User: The target is a MazF family transcriptional regulator: MSQSPRRGDIWITDTGIRVLIISSTVYNEIPSEPTVIVVPVFDTEPDTGFGVDLGENDWAAPGLIASLRKARLTELRRRIGIQALTDVNNMLFRILATPDR

The starting minibinder is: NSEIVSLKLSDAGISHSPDDPAFNILRIALHTLVGKESVRVDKNGIITFPRLDEEKIIKLRDYIDIFFSEETKRILKKLLFGE

Backbone model:
């Protein structure tokens, strides 16, 4: 069985970069929807102060949101916990709520 | 035979500022690919890094294709990859 992308998954793409799935699992399972919504994941802390530590040398940069075709996802790296996802959401809200601070 | 690549950020329309998302993602992507200590940005807004091998070029291009605005990605691909 192929794995469906779920919210909170870190996947490796066909080019070898890491992305975090932030779209809901229900949305991701819609057959007519070819994409998921992602943020990039790096192995070092972004020195912007807006990176989110996901553990295991995974750092999300939630200020950069993109739509990505599901077909580009080749390997599930791991699934992060609900607290890490909450931290991502909180950082997005901080970025939006304090644009000059 | 390593070489050093230089890019003037303003040529790509990128500010030398921590508030510019394009500057941040480019720098962070390069840090991930070649190590933080190998990437330099000087006071004149010139970023330098070791020449990337084919595998790293593919990854950098994909970061640019996925996460940058259409205008910035077009300019960066011309400057970095001759496209």
């Amino acid at each position: 069985m192929s794995q469906s992308p779920r919210r909170g998954d870190i996947w490796i793409t066909d080019t070898g970069i890491r992305v975090l799935i932030i779209s809901s699992t229900v949305y991701n399972e819609i057959p007519s929807e070819p994409t998921v919504i992602v943020v990039p994941v790096f192995d070092t802390e972004p020195d912007t102060g807006f990176g989110v530590d996901l553990g295991e040398n995974d750092w999300a940069a939630p200020g950069l949101i993109a739509s990505l075709r599901k077909a580009r996802l080749t390997e599930l790296r791991r699934r992060i916990g609900i607290q890490a996802l909450t931290d991502v959401n909180n950082m997005l809200f901080r970025i939006l709520a304090t644009p000059d601070r | 035979n390593s070489e050093i690549v230089s890019l003037k950020l303003s040529d790509a329309g990128i500010s030398h500022s921590p508030d510019d998302p394009a500057f941040n993602i480019l720098r962070i992507a390069l840090h991930t690919l070649v190590g933080k200590e190998s990437v330099r940005v000087d006071k004149n807004g010139i970023i330098t890094f070791p020449r990337l091998d084919e595998e790293k070029i593919i990854k950098l291009r994909d970061y640019i294709d996925i996460f940058f605005s259409e205008e910035t990605k077009r300019i960066l691909k011309k400057l970095l990859f001759g496209e």

All structures and binding effects here are computed, not measured.

Judge the binder's K59N/D62Q variant: does binding to the target drop?

Model: Yes, predicted binding drops sharply, and the variant has no reliable docked position. In the starting binder's second helix, Lys59 rests against target Gly16 and Ile17, while Asp62 hydrogen-bonds to target Thr15 and forms a salt bridge with Arg72. A neutral amide cannot keep that charge pairing, though either replacement could be responsible. The start remains the current lead.

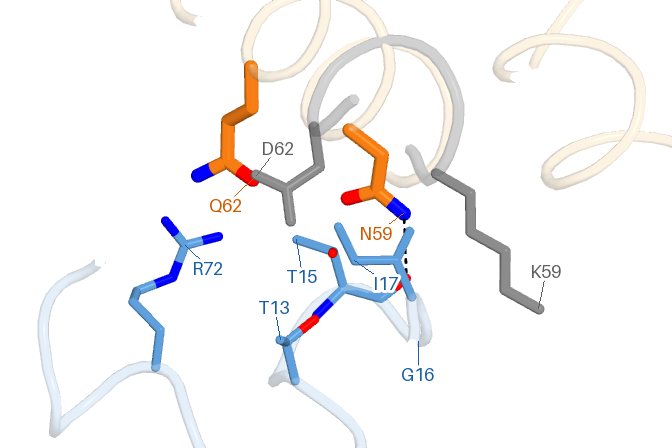
K59N/D62Q near target Thr15, Gly16, Ile17 and Arg72, with old side chains gray, new ones orange and target residues blue. Only one of the repeated predictions is pictured each time, with dashes for its possible hydrogen bonds; the text goes by what most predictions agree on, which may be fewer bonds.

User: Does the I28T variant bind more tightly than the current lead?

Model: Yes, it is predicted to bind more tightly, and it becomes the current lead. In the binder's first helix, the smaller, more polar threonine touches target Phe42 and Pro46, just as isoleucine does. Neighboring binder Arg27 gains packing against target Asp47, so a small adjustment of the fit may explain the benefit.

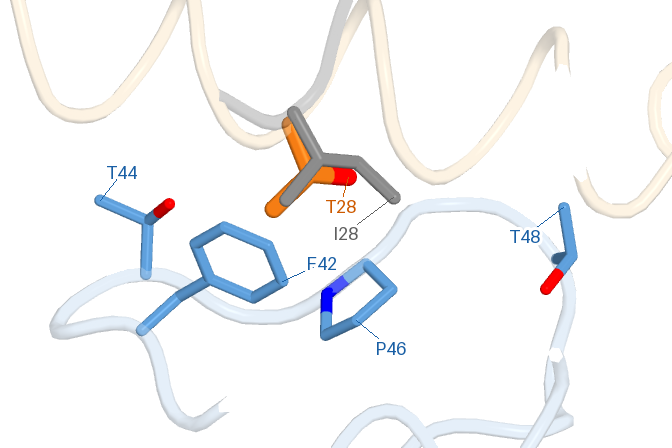
I28T beside target Phe42, Thr44, Pro46 and Thr48.

User: Could K59N/Y63F weaken the interaction?

Model: Yes, the prediction is a weaker interaction, so the pair is set aside. Binder Tyr63, in the second helix, lies against target Ile17 and Phe42. Phenylalanine keeps the ring without its hydroxyl, while asparagine shortens and neutralizes binder position 59. No dependable complex emerges, and the two effects cannot be separated.

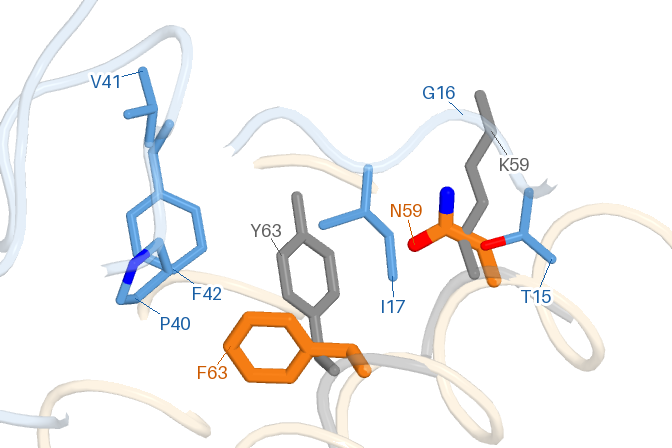
K59N/Y63F with target Gly16, Ile17, Val41 and Phe42.

User: Briefly: R27K and binding?

Model: Essentially no predicted effect. Arginine and lysine at this first-helix position both touch target Asp47 and form a salt bridge with it, suggesting that either positive group serves in this setting. The current lead keeps Arg27.

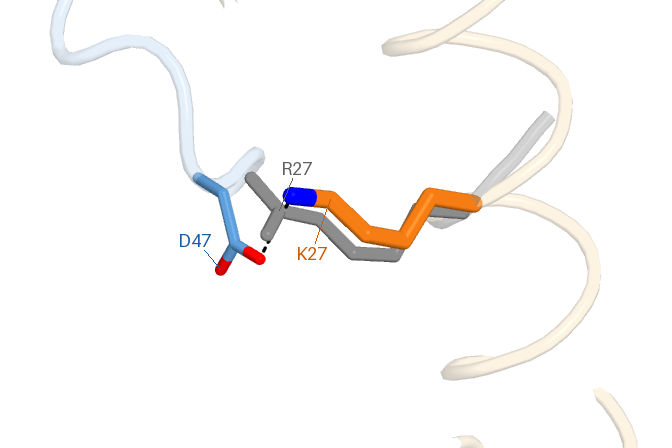
R27K opposite target Asp47.

User: Judge I25Y/D62F: does binding drop?

Model: Yes, computed binding falls steeply, and neither replacement is kept. Binder Ile25, in the first helix, sits against target Phe42 and Leu64, where tyrosine may be too bulky. Phenylalanine at binder position 62 cannot supply aspartate's polar bonds to target Thr15 and Arg72. Both explanations are inferences, since the variant cannot be placed with confidence.

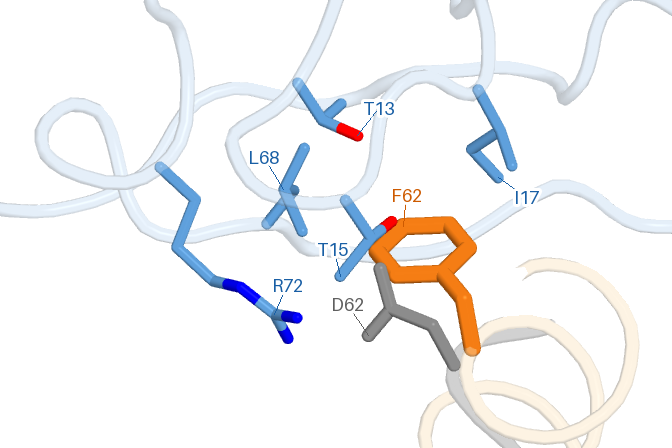
D62F among target Thr15, Ile17, Leu68 and Arg72.

User: Does F67A bind more tightly than the current lead?

Model: No; modelled binding is far weaker, with no trustworthy bound arrangement. Binder Phe67 reaches from the second helix into a hydrophobic patch of target Val38, Val39, Pro40, Leu64 and Ala66. Alanine's lone methyl group probably leaves most of that surface uncovered. Phe67 stays.

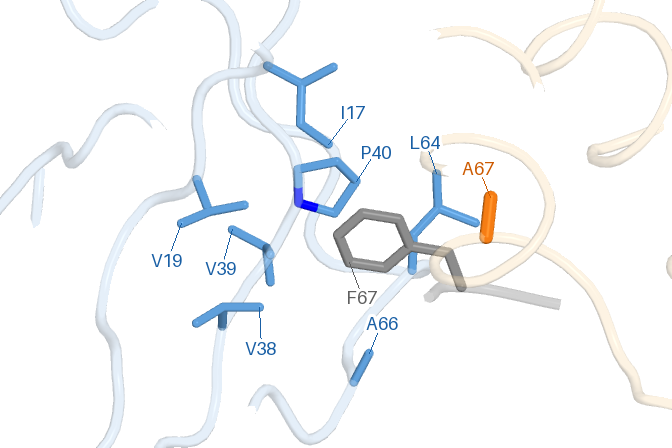
F67A at the target patch around Val38, Pro40, Leu64 and Ala66.

User: Could Y63V weaken the interaction?

Model: Yes, it is expected to weaken it greatly, so binder Tyr63 stays. The variant's placement is uncertain, but short, branched valine probably cannot span target Ile17 and Phe42 as the aromatic ring does. Valine is also less suited to a helix.

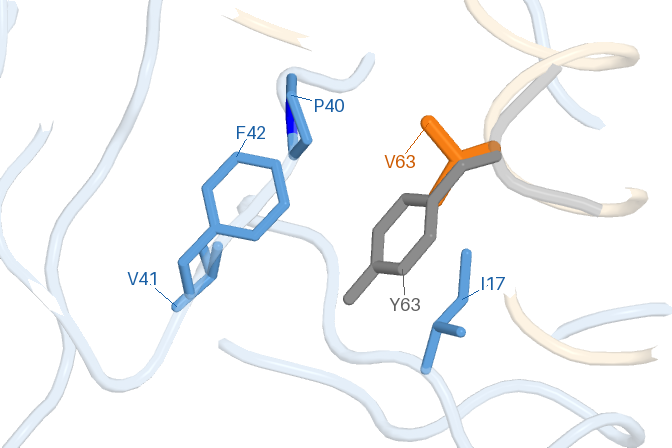
Y63V overlaid on the earlier design's pose, near target Ile17, Pro40, Val41 and Phe42.

User: Briefly: I25L/H31K and binding?

Model: The pair improves predicted binding and joins the current lead. Both positions lie in the binder's first helix. Leu25 preserves the contacts with target Phe42 and Leu64. Where His31 only grazes target Thr44 and Asp47, Lys31 leans on Thr44 and forms a salt bridge with Asp47. Binder Thr32 also gains contact with target Phe42 and Asp43, including a hydrogen bond to the Asp43 backbone. The new charge pair plausibly helps, but neither replacement is tested alone.

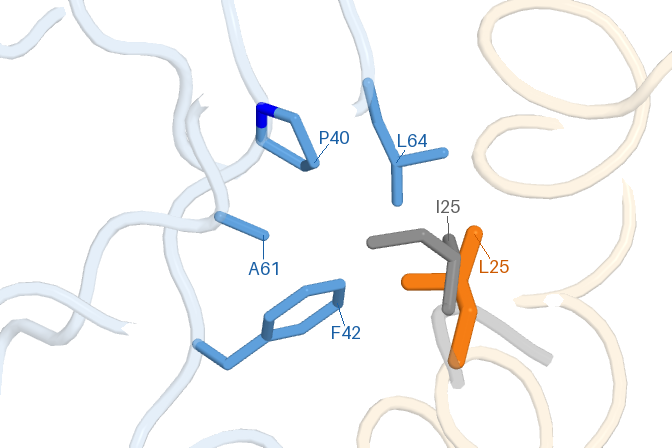
I25L beside target Pro40, Phe42, Ala61 and Leu64.

User: Judge T28I: does binding drop?

Model: No, it climbs in the prediction, and isoleucine returns to the current lead. Binder Ile28 reaches target Thr44 as well as Phe42 and Pro46, although binder Asn24, Leu25 and Arg27 lose packing against target Thr48, Phe42 and Asp47, respectively. Threonine is favored in the second round, so the preference here seems to depend on the neighbors, now Leu25 and Lys31.

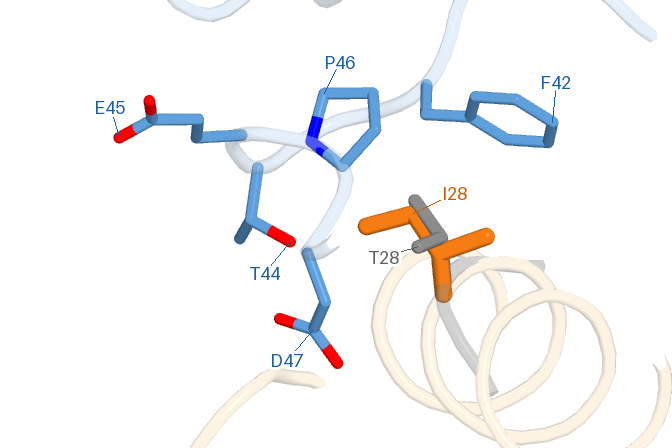
T28I near target Phe42, Thr44 and Pro46.

User: Does I28R/Y63L bind more tightly than the current lead?

Model: No; computed binding is much weaker, and the pair is dropped. Binder Arg28 still meets target Phe42 and Pro46 but loses Thr44. In the current lead, Tyr63 touches target Ile17, Pro40 and Phe42 and hydrogen-bonds to the Val41 backbone; leucine retains only Ile17. Binder Thr32 also loses contact with target Phe42, and binder Asp62 with target Ile17. Both the missing tyrosine and a charge beside nonpolar residues may contribute.

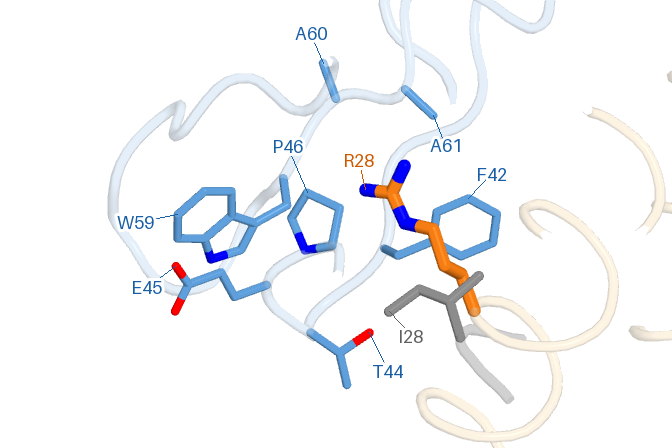
I28R with target Phe42, Thr44, Glu45 and Pro46.

User: Could R27K weaken the interaction in the current lead?

Model: Yes, this time it is predicted to weaken it, so Arg27 stays. Either side chain forms the salt bridge with target Asp47, and the contacts do not explain the loss. A replacement that is neutral in one sequence need not be neutral in another.

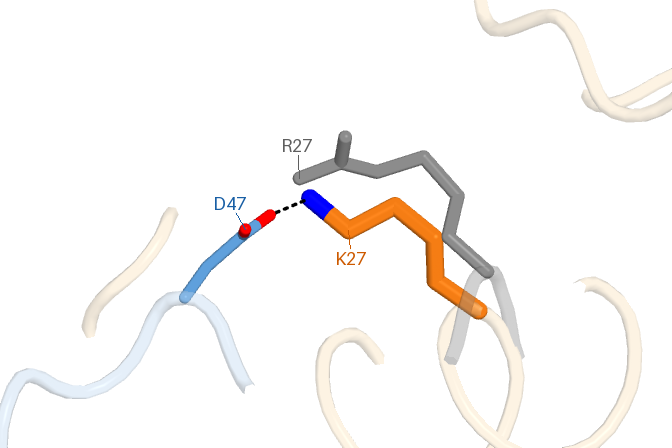
R27K beside target Asp47.

User: Briefly: I66T/F68Y and binding?

Model: The pair severely impairs modelled binding and is not kept. In the current lead, second-helix Ile66 only brushes target Ile17, Ala66, Leu68 and Arg72, and loop residue Phe68 skims target Leu64. Both replacements add a hydroxyl near largely nonpolar surface, which may be costly. Still, such light contacts hardly explain so large a loss, and the variant has no reliable placement to inspect.

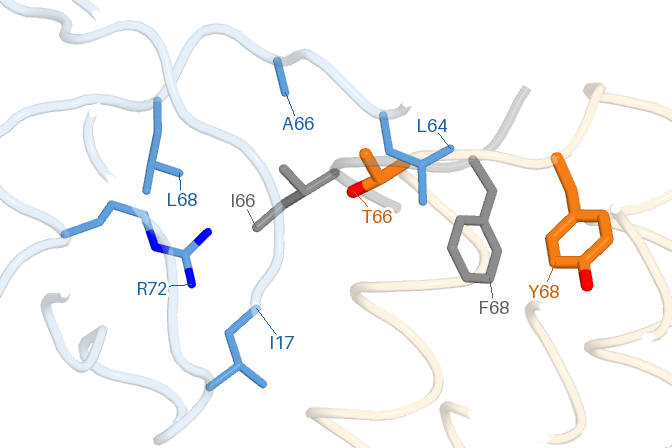
I66T/F68Y superimposed on the earlier design's pose, near target Leu64, Ala66 and Leu68.

User: Judge K59Q/D62I: does binding drop?

Model: Yes, it drops heavily in the prediction, leaving no convincing complex. Isoleucine cannot reproduce binder Asp62's bonds to target Thr15 and Arg72, and glutamine may cover target Gly16 and Ile17 less well than lysine. This echoes the first round, again without separating the positions. The current lead stands.

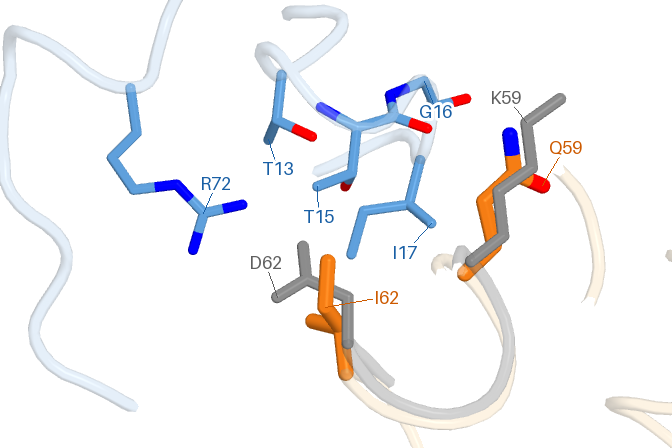
K59Q/D62I laid onto the earlier design's pose, by target Thr15, Gly16, Ile17 and Arg72.

User: Does N24R bind more tightly than the current lead?

Model: No; predicted binding is far weaker, so Asn24 stays. This first-helix residue sits at the fringe of target Asp47 and Thr48. Arginine makes fuller contact with Thr48 but no salt bridge with Asp47, and binder Ile28 loses target Thr44. The longer side chain may disturb the helix's fit, though these modest changes explain the size of the loss poorly.

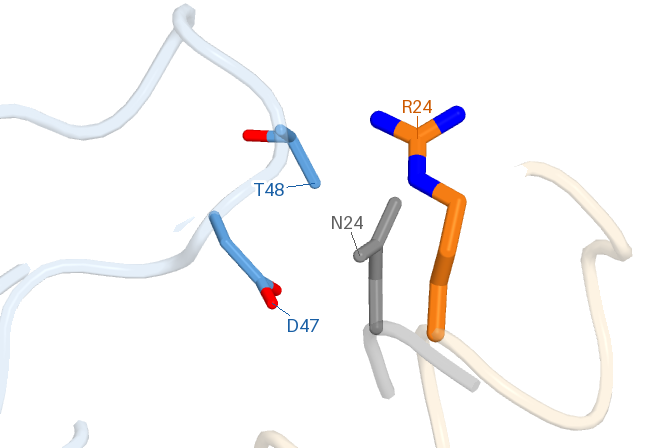
N24R next to target Asp47 and Thr48.

User: Could R27K/F68G weaken the interaction?

Model: Unlikely; it is predicted to strengthen it, and both replacements enter the current lead. Binder Lys27 keeps the salt bridge with target Asp47 and adds packing against it. Binder Gly68 makes no lasting target contact, giving up phenylalanine's faint touch on Leu64. Since R27K alone fares worse on the same lead, F68G appears to make the difference, at least alongside Lys27. Glycine may let the loop after Phe67 relax, but the contacts do not establish that.

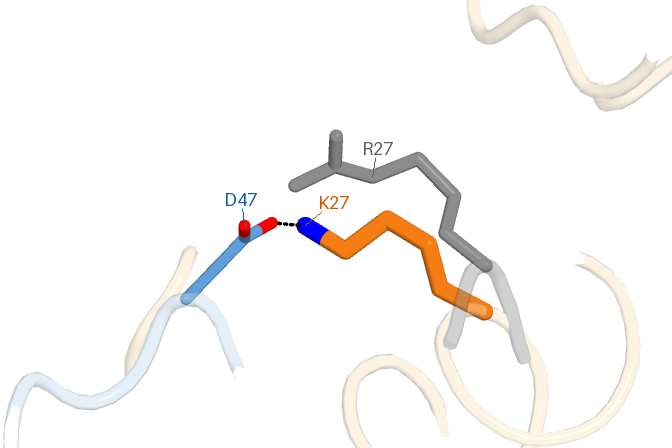
R27K facing target Asp47.

User: Briefly: Y63R and binding?

Model: It impairs computed binding, and Tyr63 stays. Arginine keeps contact with target Ile17 and Phe42 and the hydrogen bond to the Val41 backbone, but loses Pro40. Binder Lys27 and Lys31 lose packing against target Asp47 and Thr44, while binder Thr32 trades packing against target Asp43 for another hydrogen bond to it. Arginine's reach and hydrogen bonding may explain why it costs less than valine does earlier.

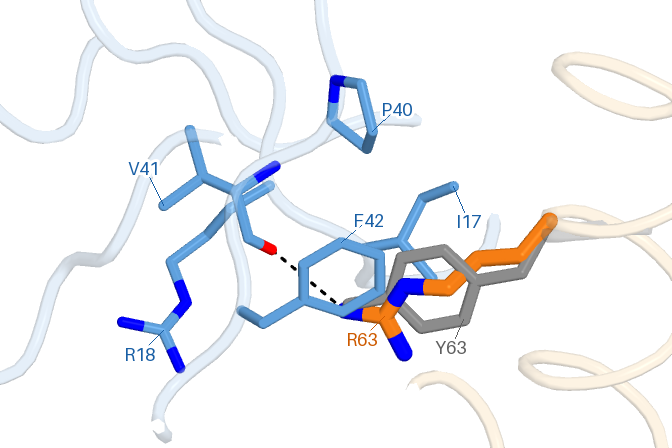
Y63R among target Ile17, Pro40, Val41 and Phe42.

User: Judge K59E/F67Q: does binding drop?

Model: Yes, a large drop is predicted, with no well-defined docking, so neither is kept. Glutamine puts a polar amide where binder Phe67 covers the target's hydrophobic patch, which now includes Val19. That could suffice, given the F67A result, but reversing the charge at binder position 59 may contribute.

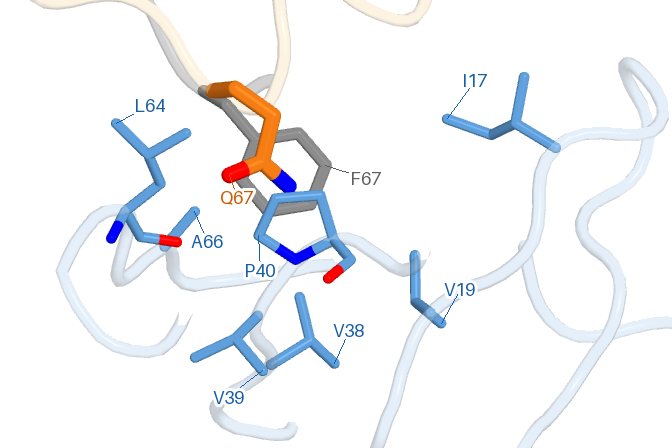
F67Q overlaid on the earlier design's pose, near target Val19, Val38, Pro40 and Leu64.

User: Does K59M bind more tightly than the current lead?

Model: No, modelled binding is essentially unchanged, and Lys59 stays. Methionine loses target Gly16 but still lies against Ile17. This suggests that a long side chain able to pack there matters more than the positive charge.

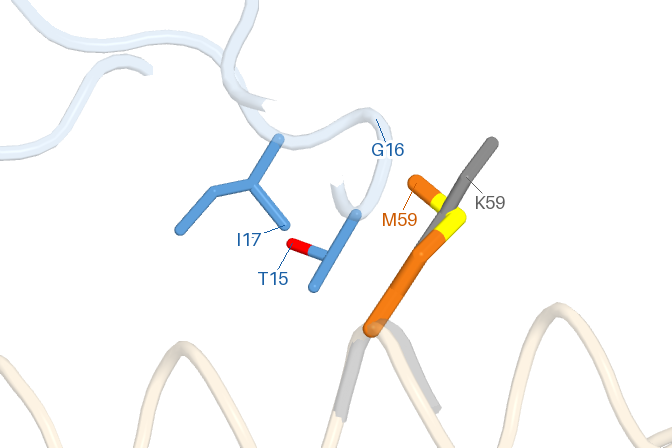
K59M beside target Thr15, Gly16 and Ile17.

User: Could D62Y weaken the interaction?

Model: Yes, it is expected to weaken it greatly, so Asp62 stays. Tyrosine touches target Thr13, Thr15, Ile17 and Arg72, hydrogen-bonds to Asp14 and Arg72, and removes a negative charge close to Asp14. However, the Arg72 salt bridge and Thr15 hydrogen bond disappear, and binder Tyr63 loses target Pro40. The added contacts apparently cannot make up for a compact, well-placed carboxylate.

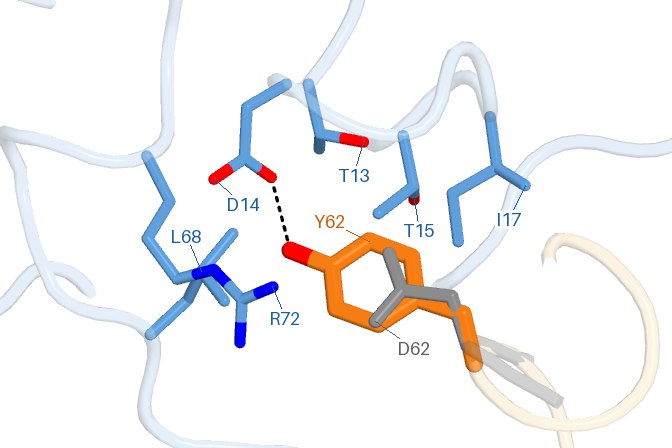
D62Y among target Thr13, Asp14, Thr15, Ile17 and Arg72.

User: Which design is best overall, and what does this target want from a binder?

Model: The best carries I25L/R27K/H31K/F68G and is predicted to bind far better than the start, with a confidently modelled interface: NSEIVSLKLSDAGISHSPDDPAFNLLKIALKTLVGKESVRVDKNGIITFPRLDEEKIIKLRDYIDIFGSEETKRILKKLLFGE

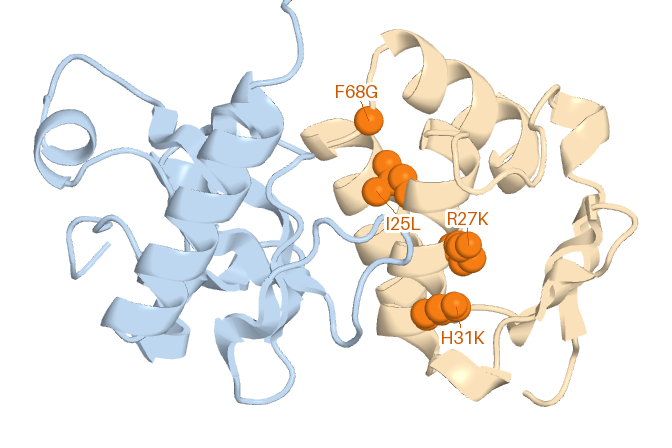
The final complex, with the target pale blue, the binder pale orange and side chains that differ from the start as orange spheres.

The predictions favor three anchors on the binder's second helix. Asp62 offers a small acidic group to target Thr15 and Arg72. Tyr63 lays a ring across target Ile17, Pro40 and Phe42 and hydrogen-bonds to the Val41 backbone. Phe67 covers the hydrophobic patch around target Val38, Pro40 and Leu64. Nearby, binder position 59 accepts a long side chain, lysine or methionine, against target Ile17.

On the first helix, they favor aliphatic residues at 25 and 28, near target Leu64, Phe42 and Pro46, and positive charges at 27 and 31, near the target's acidic loop around Asp47. The exact choices at 27 and 28 depend on the surrounding sequence, and glycine at loop position 68 is favored alongside Lys27.

They argue against bulky or uncharged replacements for binder Asp62, giving up the ring at 63 or 67, arginine at 24, and adding hydroxyls at 66 and 68 together.